Student: The target is NAD(P)H-dependent oxidoreductase subunit E from Planctomycetota.

Target sequence: MARTLSDKARKEAEAMVKRFPHKDGALLNVFRIVERDMGYLDEDAVKISAEICGMPPAKAWGVFTFYTTFKTKNDGKYRMWVCSTLPCALSGSEQLYDHLKETLDCNEHGTTKDGLITLKKAECLGACGTAPCLQLEDDYYENLTRDKVDQLVTELKRGVARPAGYTQDP

Starting binder: SERRRLKRRLKRILRRILKLVKEGDLKRANRALKRFAEFVRKSGFFSRDGRRYAREFYRNVKKGRLMPSILEMAIEAILFNF

The two are predicted to dock like this:
């Protein structure tokens, strides 16, 4: 069965489109609204987003696949990106990633069995001076140690969506 | 205001990156990208979505994923969310 967007989220997305000079400029913001409402983006979600933005579904799909920021059905509730740039690797981020990989029993997509966490690698914007670092959804955690990442995981398992210690701005 | 001044500066930085990408001047595009990264790190005016789009824009340009129409869409989203 096709997944659907709630009436509340559809109205929010339609209002968002009106705030852009061109309908198709709103696509990324509409994707965020749809992702929040439907949980993740897939073919149904992208088609709905394209309809709201007045663009062909193929164009919206191309944008969706070009970006890595949007959740897919394979992503858990919390996506955790460990920095993989060379300065971070020299500061111990590879060992931190390996520790997480060993302690999180992840499937082939990096997602834990309970669907809570998806472990990923990524280059971090502006975080090299505070390595090792990771990004948990939209929050940065800097100067990490094994104990600090274990605490992050523990707090996530207890239902704390934004564990303490994040740096939102440099 | 400080936010409006910084938003105009952000717009100039992003427009310059796009221009340099279209011209194939990767050396200058990388320099402008470093300025962009510093701006994103230091500025507190980004919403959470705006910061997410800024990070993705940076990563795409850095990796050489240089589809101008998609980068233009990202710039609109970044500026909207500042």
């Amino acid at each position: 069965m096709a997944r659907t967007l709630s009436d509340k989220a559809r109205k929010e997305a339609e209002a968002m489109v009106k705030r852009f000079p061109h309908k198709d400029g709103a696509l990324l913001n509409v994707f965020r609204i749809v992702e929040r409402d439907m949980g993740y983006l897939d073919e149904d979600a992208v088609k709905i987003s394209a309809e709201i933005c007045g663009m062909p579904p193929a164009k919206a799909w191309g944008v969706f696949t070009f970006y890595t920021t949007f959740k897919t059905k394979n992503d858990g509730k919390y996506r955790m990106w460990v920095c993989s740039t060379l300065p971070c690797a020299l500061s111990g981020s590879e060992q931190l990633y390996d520790h997480l990989k060993e302690t999180l029993d992840c499937n082939e997509h990096g997602t834990t069995k309970d669907g809570l966490i998806t472990l990923k690698k990524a280059e971090c914007l502006g975080a090299c001076g505070t390595a090792p670092c990771l990004q948990l959804e939209d929050d940065y955690y800097e100067n990490l140690t094994r104990d600090k990442v274990d605490q992050l995981v523990t707090e996530l398992k207890r239902g704390v969506a934004r564990p303490a210690g994040y740096t939102q701005d440099p | 205001s400080e936010r409006r001044r910084l938003k105009r500066r952000l717009k100039r930085i992003l427009r310059r990156i796009l221009k340099l990408v279209k011209e194939g001047d990767l050396k200058r595009a990388n320099r402008a990208l470093k300025r962009f990264a510093e701006f994103v790190r230091k500025s507190g005016f980004f919403s959470r979505d705006g910061r997410r789009y800024a990070r993705e824009f940076y990563r795409n340009v850095k990796k050489g994923r240089l589809m101008p129409s998609i980068l233009e869409m990202a710039i609109e989203a970044i500026l909207f969310n500042f």

Tutor: All structures and binding changes here are predictions from a computational model, not measurements.

Student: What does the binder change Phe80Met do?

Tutor: It scores level with the starting design, so Phe80 stays. In helix 4, the ring rests against the target's Met16, Arg19, Phe20 and Asn29. Methionine keeps only Arg19 and Phe20, which suggests the ring's wider reach is dispensable.

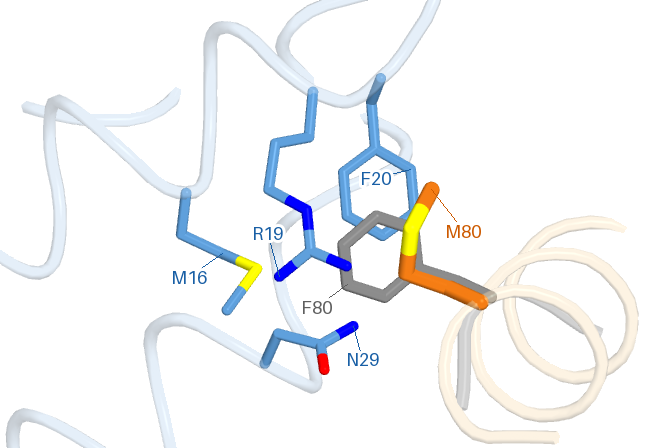
Phe80Met, with the old side chain gray, the new one orange, and target Met16, Arg19, Phe20 and Asn29 blue. Dashes in these pictures mark polar contacts in a single prediction; some don't hold up in repeat predictions, and the text doesn't count them.

Student: And Gly44Asn?

Tutor: Predicted binding is much the same, and the change is dropped. Neither residue at this loop position makes steady contact with the target.

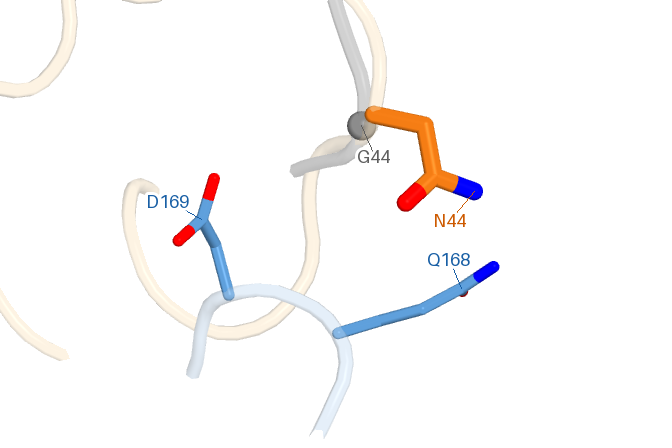
Gly44Asn, shown with target Gln168 and Asp169.

Student: What about Arg48Met, in helix 3?

Tutor: It scores about even, so Arg48 remains. Arginine forms a salt bridge with the target's Asp138 but also lies near its positive Arg162. Methionine still touches Asp138, and losing both an attraction and a repulsion may roughly cancel out.

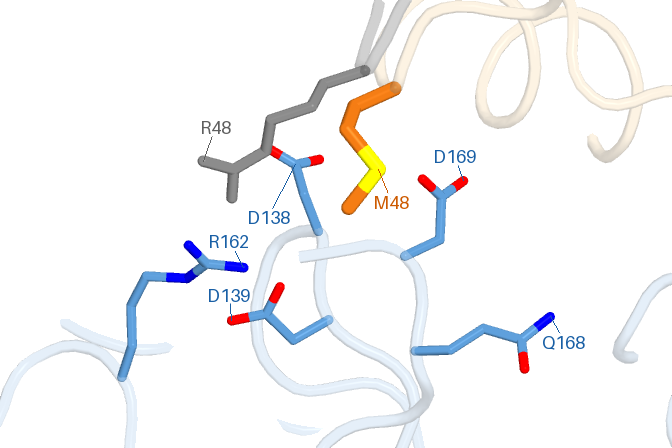
Arg48Met among target Asp138, Asp139 and Arg162.

Student: How does Tyr53Phe fare?

Tutor: It is a better predicted binder and becomes the best design so far. In helix 3, tyrosine lies against the target's Leu28 and Arg32, hydrogen bonding to the Leu28 backbone. Phenylalanine gives up that bond, keeps both neighbors and adds Asn29. The binder's Arg48 and Asp49 also gain salt bridges to target Asp139 and Arg36, respectively. Perhaps the ring settles more comfortably without its hydroxyl.

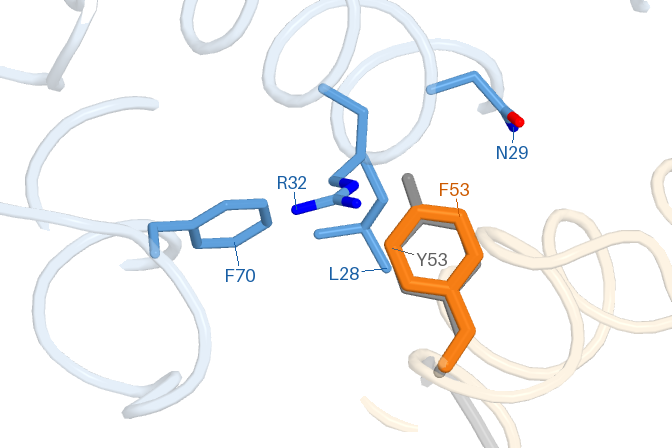
Tyr53Phe beside target Leu28, Asn29 and Arg32.

Student: With Phe53 in place, what does Met73Ile do?

Tutor: It scores above the best design so far and is carried forward. Methionine in helix 4 presses against the target's Leu27, Leu28 and Val63, whereas isoleucine only grazes that patch. However, the binder's Ile70 now meets target Val63 and its Ala74 meets target Tyr67, although its Glu76 also nears the like-charged target Asp24. The shorter, branched side chain may let the helix seat better.

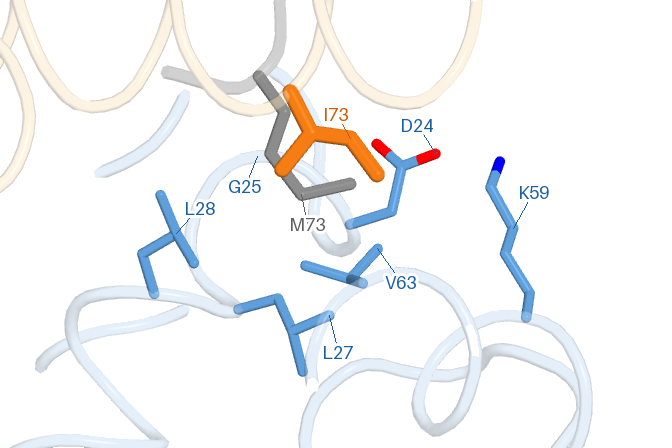
Met73Ile with target residues including Leu27, Leu28 and Val63.

Student: And Lys63Arg?

Tutor: The prediction hardly moves, so Lys63 stays. At the end of helix 3, lysine has no lasting target contact, and arginine merely brushes the target's Ala122.

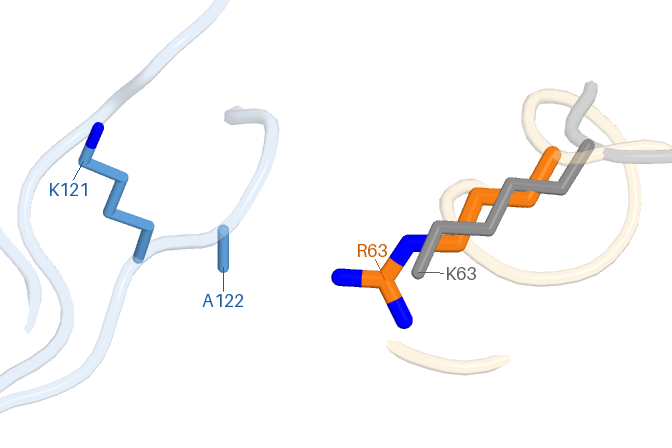
Lys63Arg near target Lys121 and Ala122.

Student: What happens with Ile73Gly?

Tutor: That gives a poorer predicted binder, and Ile73 is retained. Glycine has only a faint contact with the target's Leu28, and the contacts that the binder's Ile70 and Ala74 had gained disappear. Some nonpolar bulk seems useful here, and glycine also tends to destabilize helices.

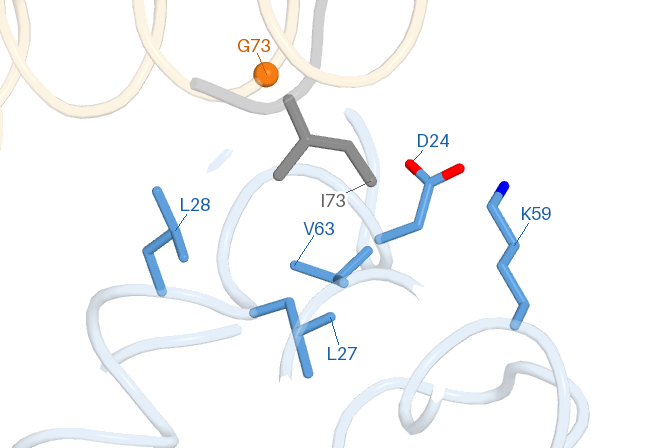
Ile73Gly facing target Leu27, Leu28 and Val63.

Student: How about Arg52Tyr?

Tutor: It scores below the best design so far and is discarded. From helix 3, arginine hydrogen bonds to the target's Thr69 and forms a salt bridge with Asp138, despite the positive Arg32 and Arg79 nearby. Tyrosine hydrogen bonds to Thr69 and the Phe70 backbone but loses the bridge. The charge pair is probably worth more than the added contacts.

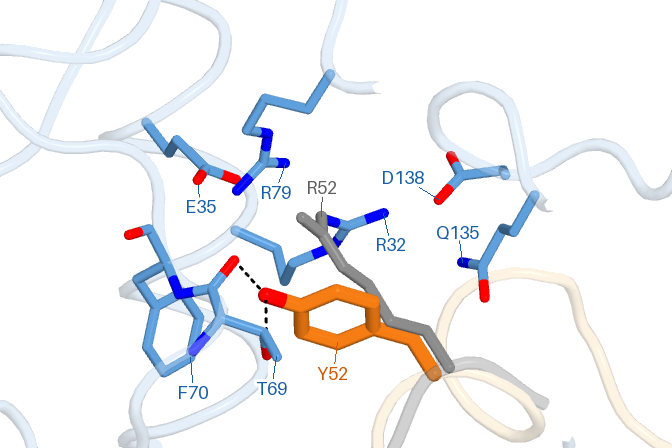
Arg52Tyr among target Arg32, Thr69, Phe70, Arg79 and Asp138.

Student: What does Ala37Lys do in helix 2?

Tutor: It scores about the same and is not adopted. Alanine skims the target's Leu125 and lysine skims Gly126, so neither engages much.

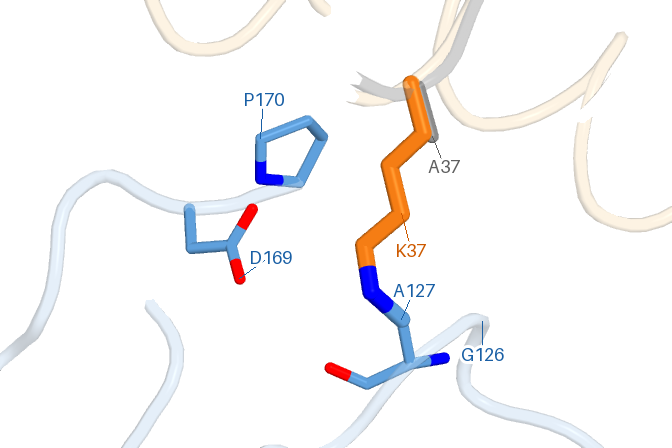
Ala37Lys near target Gly126 and Ala127, with the old binder laid onto the new pose.

Student: And Glu76Asp?

Tutor: It is neither a better nor a poorer predicted binder, so Glu76 stays. Glutamate in helix 4 touches the target's Phe20, Pro21 and Gly25 but is close to the negative Asp24. The shorter aspartate keeps only Gly25, possibly trading contact for less repulsion.

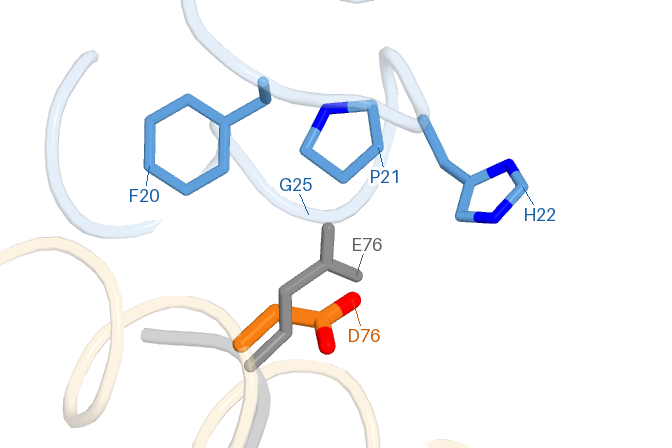
Glu76Asp beside target Phe20, Pro21 and Gly25.

Student: What comes of Phe80Val?

Tutor: This step scores above the best design so far and takes its place. Valine lets go of the target's Met16 and Asn29, stays against Arg19 and Phe20, and hydrogen bonds to Arg19 through its own backbone. The binder's Ile73 also settles onto target Leu28, though a few other contacts fade. Since methionine made no difference, compactness may be what lets the helix draw closer.

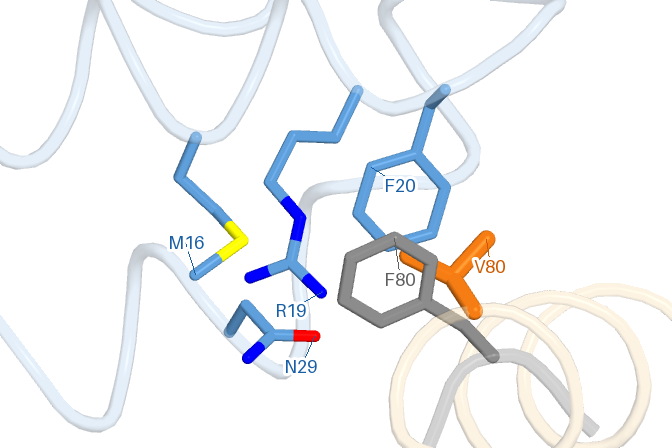
Phe80Val with target Met16, Arg19, Phe20 and Asn29.

Student: How does Gly44Arg do?

Tutor: Predicted binding is essentially unchanged, and Gly44 remains. Both residues only brush the target's Pro170. As with asparagine, a side chain here finds little to hold.

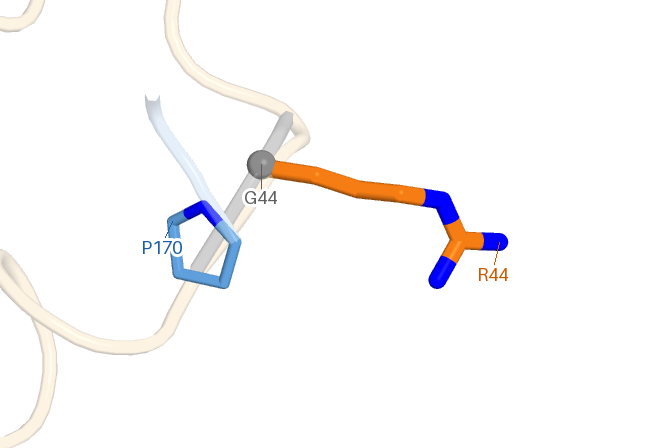
Gly44Arg near target Pro170.

Student: And Lys42Asn?

Tutor: The designs score alike, so Lys42 stays. This helix 2 lysine makes only glancing contact with the target's Pro170, which asparagine loses at no evident cost.

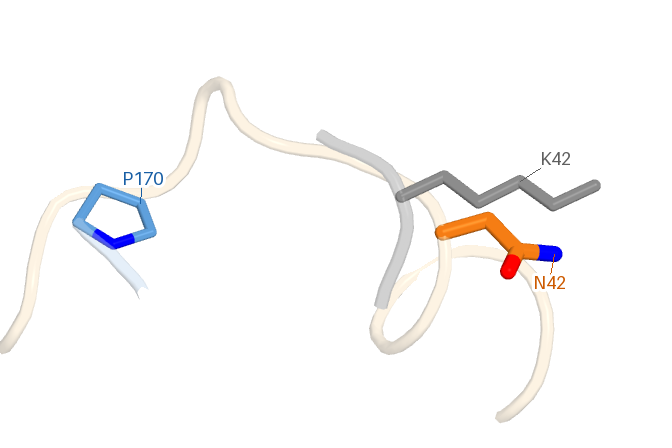
Lys42Asn, shown with target Pro170.

Student: What about Glu56Leu?

Tutor: It is a poorer predicted binder and is set aside. Both side chains lie against the target's Tyr67 and Thr69 from helix 3. Elsewhere, the binder's Ile70 gains a backbone hydrogen bond to Tyr67, while its Arg48 no longer rests on target Asp138. These contacts don't clearly explain the drop, though a polar residue may suit this spot.

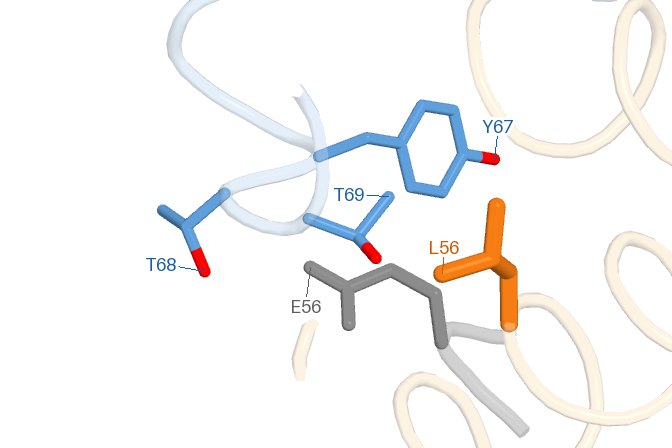
Glu56Leu beside target Tyr67, Thr68 and Thr69.

Student: How does Val80Ser turn out?

Tutor: It scores far below the best design so far, so Val80 is kept. Serine still touches the target's Phe20 and adds a hydrogen bond to Asn29, but loses both the side-chain contact and the backbone bond with Arg19. Phenylalanine, methionine and valine all offer nonpolar surface here, so smallness alone is apparently not enough.

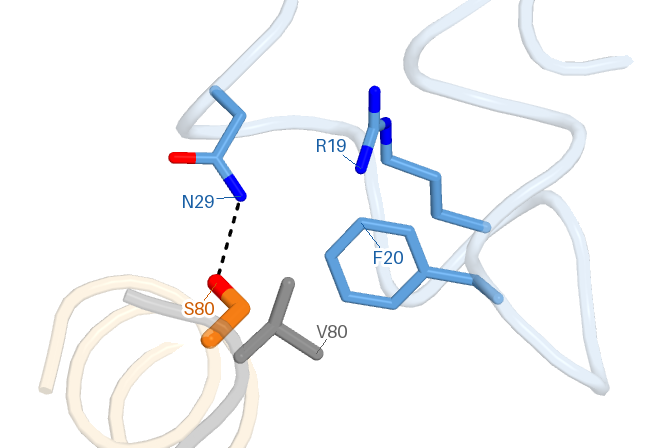
Val80Ser with target Arg19, Phe20 and Asn29.

Student: And Met67Asp?

Tutor: It scores roughly level and is not carried forward. The loop methionine leans on the target's Phe66, which aspartate hardly reaches. That contact seems to matter little, perhaps because the binder's Asn60, Arg65 and Ile70 also cover the ring.

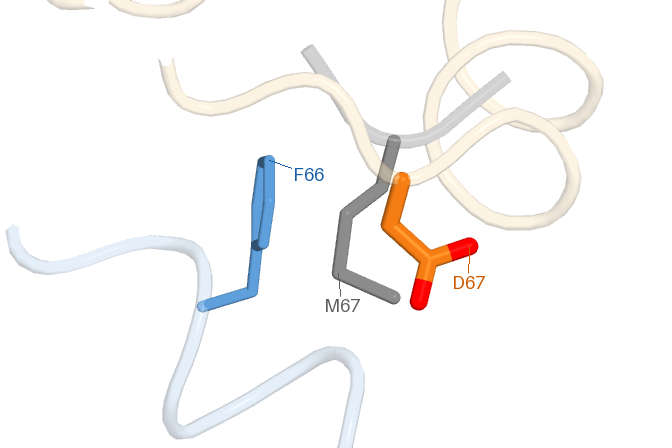
Met67Asp next to target Phe66.

Student: What does Ala77Leu do?

Tutor: It is a far poorer predicted binder, so Ala77 stays. Alanine in helix 4 sits directly against the target's Leu28. With leucine, the binder cannot be placed reliably, so there are no new contacts to interpret. A likely reason is that the larger side chain has no room.

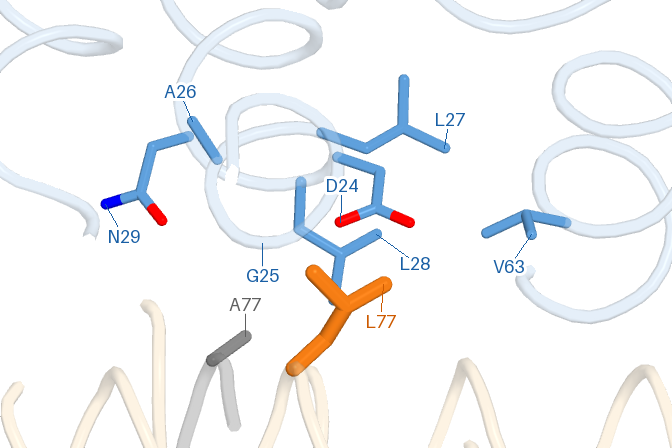
Ala77Leu with target residues including Gly25, Leu28 and Asn29.

Student: Which design is best overall?

Tutor: The one combining Tyr53Phe, Met73Ile and Phe80Val. It scores far above the start, and its interface is predicted with confidence.

Final binder: SERRRLKRRLKRILRRILKLVKEGDLKRANRALKRFAEFVRKSGFFSRDGRRFAREFYRNVKKGRLMPSILEIAIEAILVNF

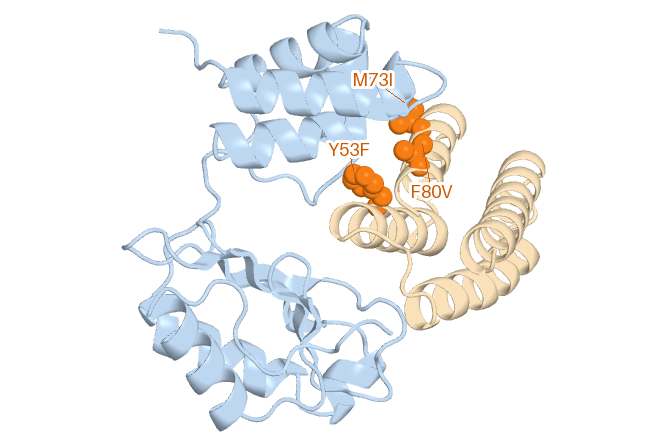
The final complex, with the target pale blue, the binder pale orange, and side chains that differ from the start as orange spheres.

Student: So what does this target want from a binder?

Tutor: The predictions favor an interface carried by helices 3 and 4, with well-fitted nonpolar side chains. Around the target's Leu28, that means phenylalanine at binder position 53, isoleucine at 73 and a small alanine at 77. Valine at 80 suits the target's Arg19 and Phe20, while binder Ile70, not varied here, covers target Val63, Phe66 and Tyr67.

On the polar side, they favor keeping the binder's Arg52 opposite target Glu137 and Asp138, and its Glu56 beside target Tyr67 and Thr69. Binder Asp49 and Arg51, also not varied, pair with the target's Arg32 and Arg36, and with its Asp169, respectively.

The predictions disfavor leucine at 77, serine at 80, glycine at 73, tyrosine at 52 and leucine at 56. The changes tried at 37, 42, 44, 48, 63, 67 and 76 make little predicted difference.